# Antibody substitutions at a helix and strand of a DUF4911 protein

A lone tyrosine is the only aromatic residue at this site on a bacterial DUF4911 domain-containing protein. It sits on a helix among glutamates, glutamines and nonpolar side chains, beside a loop and a lysine-bearing strand. All structures and outcomes here come from computed predictions, not binding measurements.

Target: MTYSLYYQAEIPKQFGWYITAILRSHDHLAFDRTIDVQKNIFEFFISPDKEEEFLYFMQLMEQKGAALNVKKLPNRLKP

Starting antibody Fv: VH: QVQLQESGPGLVAPSQSLSITCTVSGFSLSRRQVNWVRQPPGKGLEWLGMIKHNGNTFYNSALKSRLSISKDNSKSQVFLKMNSLHTDDTARYYCARQVLRYLDYWGQGTTLTVSS VL: DIVLTQSPASLSASVGETVTITCRASGNIGNYLAWYQQKQGKSPQLLVYYADTLADGVPSRFSGSGSGTQYSLKINSLQPDDFGSYYCQHSNGSSLTFGGGTKLEIK

Computed backbone of the complex, before any changes:
């Protein structure tokens, strides 16, 4: 499984544990980590076949205020 | 691939009702939201309303009393109804998929003419 | 309710020129702003979302910028295919609104 797609989002501090727990419990939906602790910026690495499921999850998180500013970017670990 | 296609009556008399169907493929209506947008000839885009993944609907406040949006997830169809048509309702009608807060895929649109 | 005001309403430019289109919101929209391109006779297509993020497949000569109430779309080195109409859009998740549009014509 290749995590070739790349997203970033702001995850408010109170939701960081929640986002990580859900992503890790759902069949490798995404690999996530914090890249800016002060601004609570998370990066997400996604398999192409999981992108629709990931975006649905992030849509639900945005609606509850647990994710903000979700955006797709060039994968910084690949040229 | 994600596709949306509108189908409607083309020509309708004033005071009658409009019914347009948006048929979608490549995604599930149980997970994605769909919006209706219209464009009168030579004019800009006007949002009409949306239906969310859970079936909740929201409408343009100026048109709310005349609009109804519904869907059938199993048939991959979204329906737009508009009552009490005027000649000012002449426009191209689009359905578009919403991801987050943006419309990433649009249908080709179908033209409605309201005329005697 | 947020009102989006685009300017200019129309402009003419030549291939190879750089143009900037602006969108002003009636209140702070927190960068929840998108740009769409509509070529004549075609459906709108998403260009930019979250003020500055290019949609998949959009050339890097397009760029979005802005914050608060003021936003811009910049098109560098215009190509023949770039002529058409441009719309900004905002949504709060339960409603959606478009700017009045900007028509970009070949000079």
């Amino acid at each position: 499984m290749t995590y070739s797609l790349y997203y970033q989002a702001e995850i408010p501090k109170q939701f960081g544990w929640y986002i990580t727990a859900i992503l890790r419990s759902h069949d490798h939906l995404a690999f996530d980590r914090t890249i800016d602790v002060q601004k609570n910026i998370f990066e997400f690495f996604i398999s192409p076949d999981k992108e629709e499921e990931f975006l649905y999850f992030m849509q639900l998180m945005e609606q509850k205020g647990a994710a903000l500013n979700v955006k797709k970017l060039p994968n910084r670990l690949k040229p | 691939q994600v596709q949306l296609q509108e189908s409607g009556p083309g020509l309708v008399a004033p005071s009658q009702s409009l019914s347009i169907t948006c048929t979608v493929s490549g995604f599930s209506l149980s997970r994605r939201q769909v919006n209706w947008v219209r464009q009168p000839p030579g004019k800009g885009l006007e949002w009409l309303g949306m239906i969310k993944h859970n079936g909740n609907t929201f409408y343009n406040s100026a048109l709310k009393s005349r609009l109804s949006i519904s869907k059938d997830n199993s048939k991959s169809q979204v329906f737009l109804k508009m009552n009490s048509l005027h000649t000012d309702d002449t426009a191209r009608y689009y359905c578009a998929r919403q991801v987050l807060r943006y419309l990433d895929y649009w249908g080709q649109g179908t033209t409605l003419t309201v005329s005697s | 309710d947020i009102v989006l005001t685009q300017s200019p309403a129309s402009l003419s430019a030549s291939v190879g020129e750089t143009v900037t289109i602006t969108c002003r919101a009636s209140g702070n929209i927190g960068n929840y702003l998108a740009w769409y391109q509509q070529k004549q006779g075609k459906s709108p297509q998403l260009l930019v979302y979250y003020a500055d993020t290019l949609a998949d497949g959009v050339p890097s000569r397009f760029s979005g910028s802005g914050s608060g109430t003021q936003y811009s779309l910049k098109i560098n080195s215009l190509q023949p295919d770039d002529f058409g109409s441009y719309y900004c859009q905002h949504s709060n998740g339960s409603s959606l609104t478009f700017g009045g549009g900007t028509k970009l014509e070949i000079k």

Numbering runs sequentially along each chain. Initially, the heavy chain covers the target helix from Glu52 to Glu62 and reaches loop residue Val70, while the light chain meets Asn69, Lys71 and Lys72. Each variant is made from, and compared with, the running best.

## The helix face and its surroundings

Heavy-chain L100F with light-chain Y32K/G93R is predicted to be beneficial and becomes the running best. In CDR-H3, Leu100 packs against target Val70, whereas the larger Phe100 also reaches Leu55, Met58, Gln59 and Glu62. Light-chain Arg93 adds a hydrogen bond to the backbone of target Gln63, while Lys32, like the tyrosine before it, only grazes the target. Target Asn69 trades light-chain Tyr50 for Asn31 as its hydrogen-bond partner, and heavy-chain Gln33 loses its bond to target Gln59. No single substitution can take the credit.

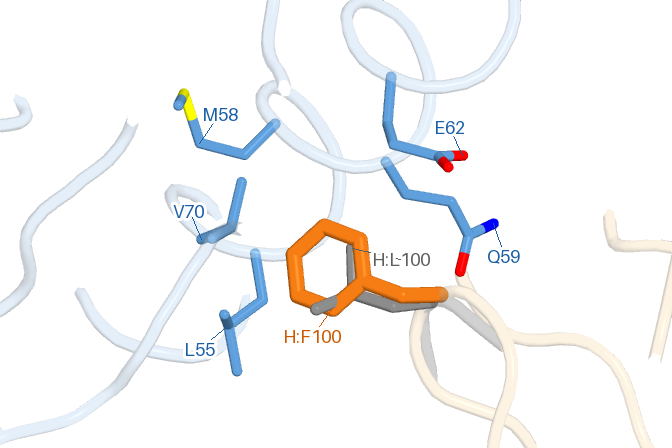
Heavy-chain L100F near target Leu55, Met58, Gln59, Glu62 and Val70, with the old side chain gray, the new one orange and target residues blue. Dashes in these pictures mark polar contacts in a single prediction; the text follows the consensus of the predictions, so the two can differ.

Heavy-chain R31H, in CDR-H1, is predicted to be neutral and is not kept. Both side chains lie against target Tyr56, suggesting that this contact does not require arginine.

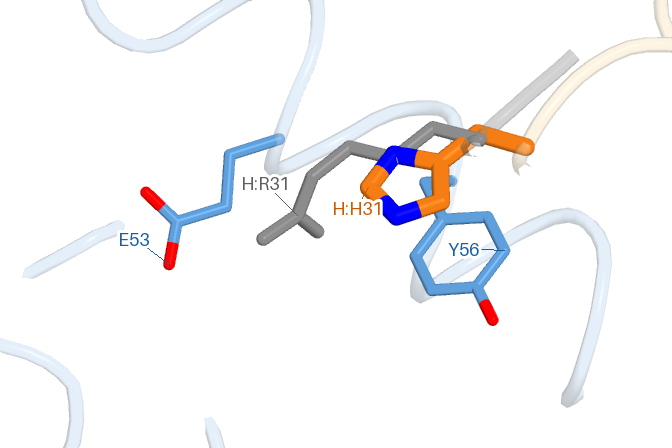
Heavy-chain R31H beside target Glu53 and Tyr56.

The calculation strongly disfavors light-chain Y49W. The framework tyrosine packs against target Lys71 and hydrogen-bonds to the Lys72 backbone, but with tryptophan the antibody cannot be placed reliably. The bulkier ring, lacking a hydroxyl, may fit poorly against the strand.

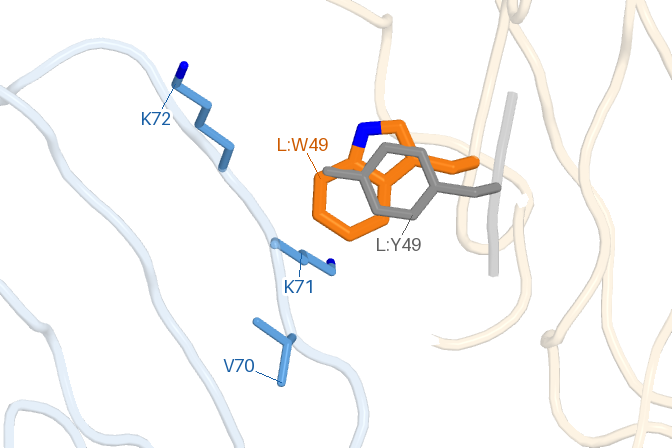
Light-chain Y49W beside target Val70, Lys71 and Lys72.

With heavy-chain F100V, the modelled interaction gets much weaker, and no dependable arrangement of the complex emerges. Valine is nonpolar but probably too short to span the patch from target Leu55 and Met58 to Val70.

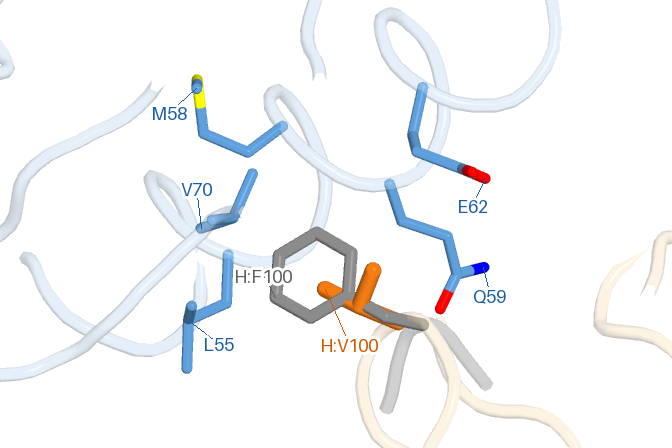
Heavy-chain F100V among target Leu55, Met58, Gln59, Glu62 and Val70.

## The loop and adjoining contacts

Light-chain N31Y, in CDR-L1, is predicted to be harmful. Asparagine hydrogen-bonds to target Asn69, whereas tyrosine finds no lasting partner. A compact amide, able to donate and accept hydrogen bonds, seems better suited to this spot.

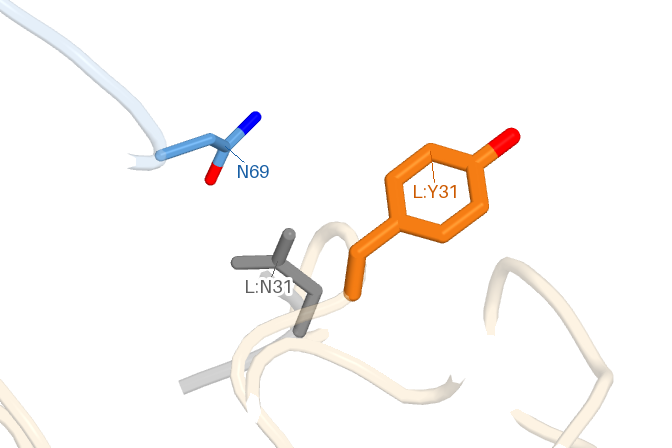
Light-chain N31Y beside target Asn69.

Heavy-chain Y102R is favored by the calculation and joins the running best. This CDR-H3 tyrosine has no persistent target contact, but arginine hydrogen-bonds to the backbone of Val70, plausibly because its long, flexible side chain can reach the carbonyl. Heavy-chain Arg32 also gains a hydrogen bond to target Gln59, and Val99 gains packing on target Leu55.

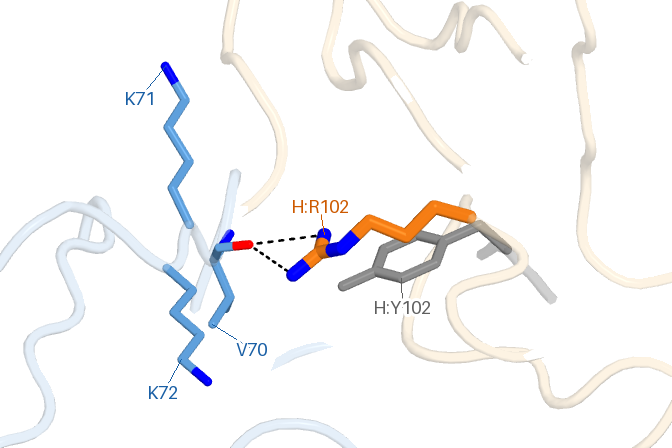
Heavy-chain Y102R near target Val70, Lys71 and Lys72.

The modelled interaction gets weaker with light-chain Y50H, in CDR-L2. Tyrosine lies across target Asn69, Val70 and Lys71, while the smaller histidine keeps only Asn69. Light-chain Thr53 also loses its hydrogen bond to Lys71.

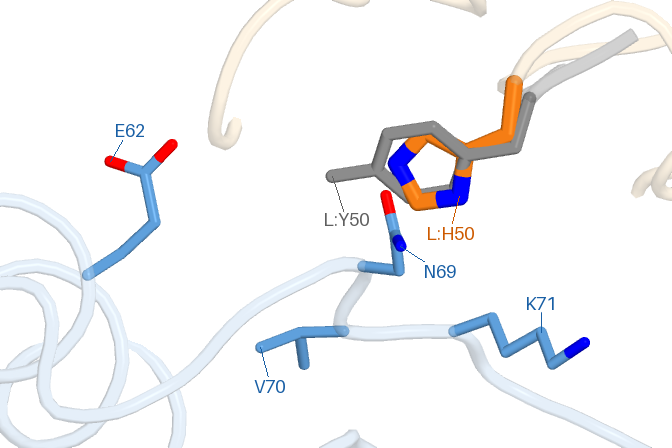
Light-chain Y50H near target Glu62, Asn69, Val70 and Lys71.

## The helix and strand margins

Heavy-chain H53T/F100V with light-chain L54Y is predicted to be highly deleterious, and its placement on the target is uncertain. Heavy-chain His53 only brushes target Gln59 and Gln63, as light-chain Leu54 does Lys72. F100V is strongly disfavored alone and could explain the result, so little is learned about the other substitutions.

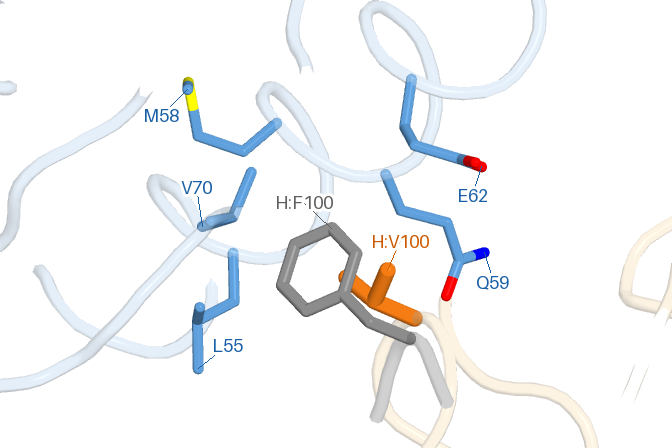
Heavy-chain F100V with target Leu55, Met58, Gln59, Glu62 and Val70.

Heavy-chain F27Y/F100E with light-chain Y49N is also strongly disfavored, again without a trustworthy model. Heavy-chain Phe27 is marginal, just skimming target Glu52. Glu100 would put a negative charge on a partly nonpolar patch near target Glu62, and light-chain Asn49 lacks the ring that rests on Lys71. Either change could contribute.

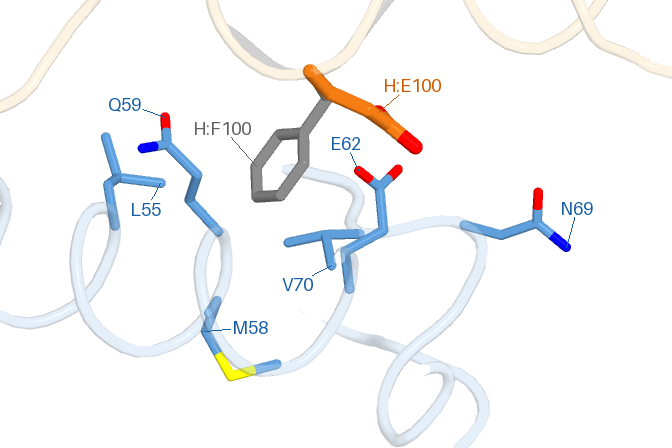
Heavy-chain F100E, laid onto the earlier design's pose, with target Leu55, Met58, Gln59, Glu62, Asn69 and Val70.

Heavy-chain G26F is predicted to be harmless but brings no gain and is left out. The CDR-H1 glycine lies at the fringe near target Glu52, and the added ring makes no consistent contact.

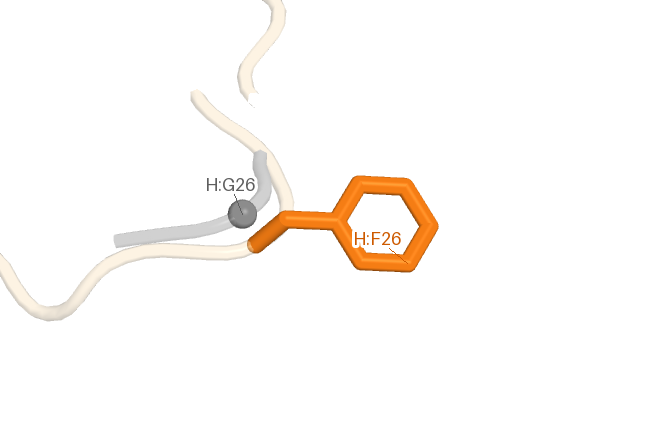
Heavy-chain G26F, with no target residue close enough to be drawn.

Light-chain Y49G makes the modelled interaction far weaker and leaves the docking uncertain. Glycine has no side chain to pack on target Lys71 or bond to the Lys72 backbone. Since tryptophan is also disfavored, the position appears to need tyrosine's particular shape and hydroxyl rather than bulk alone.

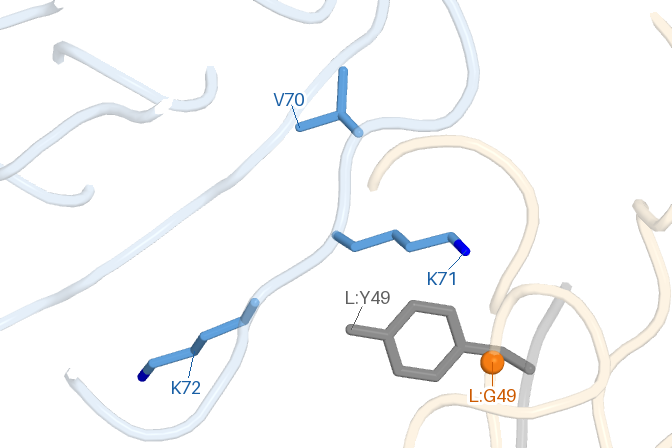
Light-chain Y49G beside target Val70, Lys71 and Lys72.

For light-chain T53Y, in CDR-L2, the predicted effect is severely harmful. Like threonine, tyrosine hydrogen-bonds to and packs against target Lys71, and it additionally reaches Leu73. These contacts do not explain the loss.

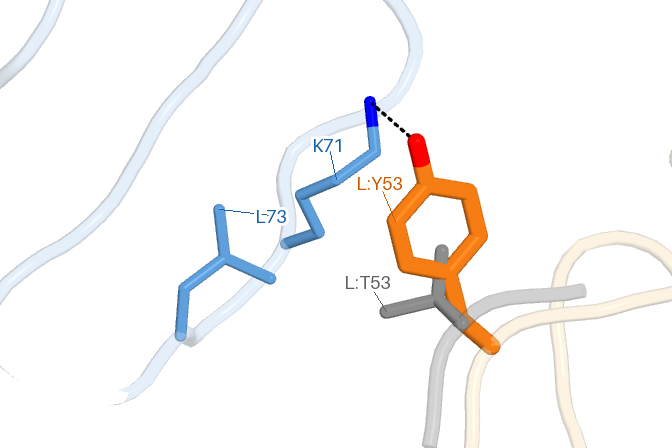
Light-chain T53Y beside target Lys71 and Leu73.

## The helix near Glu52 and the CDR-L2 surface

Heavy-chain R32F, in CDR-H1, is predicted to be helpful and is carried forward. Arginine packs on target Leu55 and hydrogen-bonds to its backbone and to Gln59. Phenylalanine gives up those bonds and rests against Glu52, Leu55 and Gln59. Target Glu52 loses its salt bridge with heavy-chain Arg97 but gains one with Arg31, along with packing and a hydrogen bond to the heavy-chain Ser28 backbone. Heavy-chain Val99 leaves Leu55. The benefit may reflect both the ring's fit and this rearrangement.

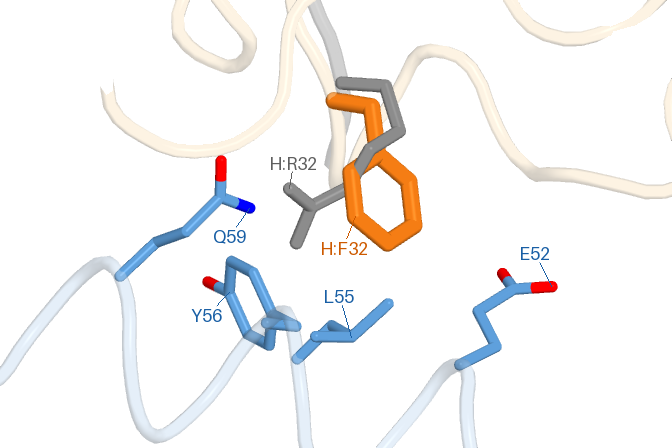
Heavy-chain R32F against target Glu52, Leu55, Tyr56 and Gln59.

The calculation disfavors heavy-chain R31L/F100L with light-chain R93G. Leu31 still packs on target Glu52 and Tyr56 but cannot form the salt bridge. Leu100 keeps a backbone hydrogen bond to target Gln59 and packs on Gln59, Glu62 and Val70, yet loses Leu55 and Met58, although heavy-chain Val99 returns to Leu55. Gly93 forfeits the bond to the target Gln63 backbone. These losses cannot be weighed separately.

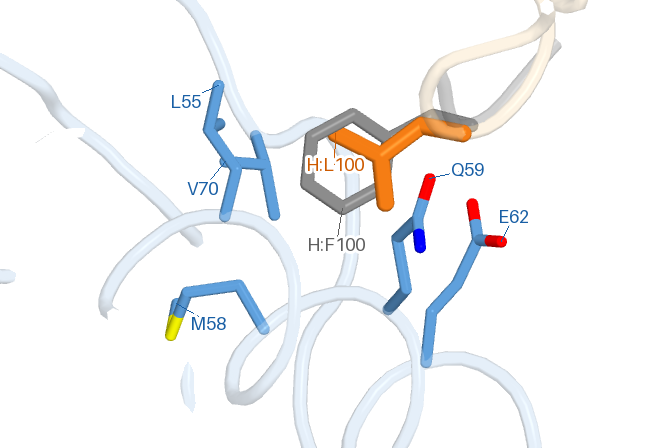
Heavy-chain F100L among target Leu55, Met58, Gln59, Glu62 and Val70.

Light-chain Y49I/T53R/R93K is predicted to be strongly deleterious. Ile49 holds neither target Lys71 nor Lys72. Arg53 still packs on Lys71, but replaces a hydrogen bond with a nearby like charge. Lys93 preserves the bond to the target Gln63 backbone, and light-chain Tyr50 gains one to the Val70 backbone, so the changes along the strand are the likelier causes.

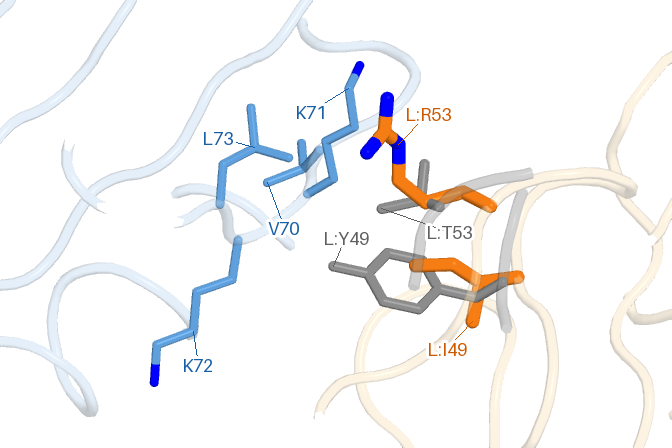
Light-chain Y49I/T53R beside target Val70, Lys71, Lys72 and Leu73.

Light-chain Y50H, repeated on the current running best, is predicted to be neutral and is not adopted. Histidine again loses target Lys71, and light-chain Thr53 again loses its hydrogen bond. This time the ring retains Val70 as well as Asn69, which may explain the milder outcome.

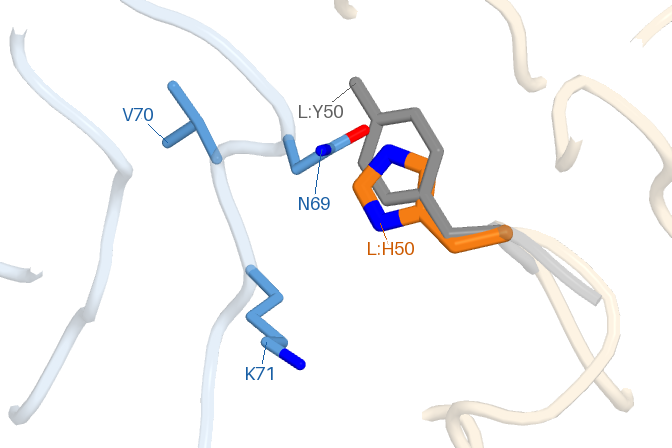
Light-chain Y50H beside target Asn69, Val70 and Lys71.

## The complete interface

The overall best carries heavy-chain R32F/L100F/Y102R and light-chain Y32K/G93R. Its modelled interaction is much stronger than that of the starting antibody, and its interface is predicted with confidence.

Final design: VH: QVQLQESGPGLVAPSQSLSITCTVSGFSLSRFQVNWVRQPPGKGLEWLGMIKHNGNTFYNSALKSRLSISKDNSKSQVFLKMNSLHTDDTARYYCARQVFRRLDYWGQGTTLTVSS VL: DIVLTQSPASLSASVGETVTITCRASGNIGNKLAWYQQKQGKSPQLLVYYADTLADGVPSRFSGSGSGTQYSLKINSLQPDDFGSYYCQHSNRSSLTFGGGTKLEIK

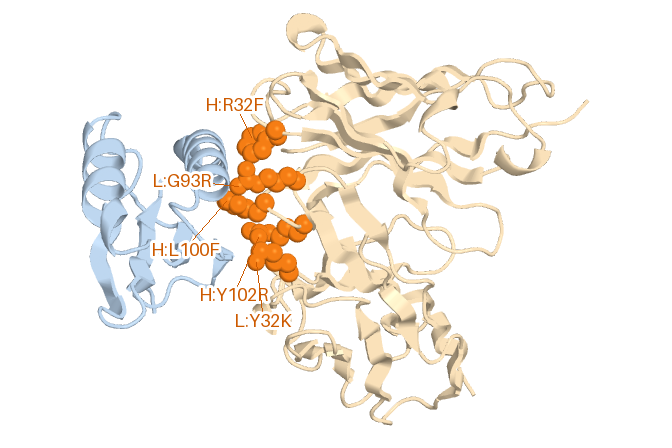
The final complex, with the target pale blue, the antibody pale orange and side chains that differ from the start as orange spheres.

The predictions favor aromatic cover for the target helix: heavy-chain Phe100 between Leu55, Met58 and Val70, and Phe32 over Leu55 and Gln59. Around these rings, heavy-chain Arg31 and Arg101 pair with target Glu52 and Glu62, though neither salt bridge is tested alone. Long hydrogen-bond donors appear to suit the target backbone, with heavy-chain Arg102 at Val70 and, less certainly, light-chain Arg93 at Gln63.

Along the loop and strand, the predictions favor the original light-chain residues: an amide at 31 for target Asn69, tyrosine at 49 for Lys71 and the Lys72 backbone, and a small hydroxyl side chain at 53. Tyrosine is the safer ring at light-chain 50, where tolerance of histidine depends on the background. The calculations argue against replacing light-chain Tyr49, enlarging light-chain Asn31 or Thr53, and shrinking heavy-chain Phe100. Combined variants also caution against an acid at heavy-chain 100 or a positive charge at light-chain 53, beside target Lys71.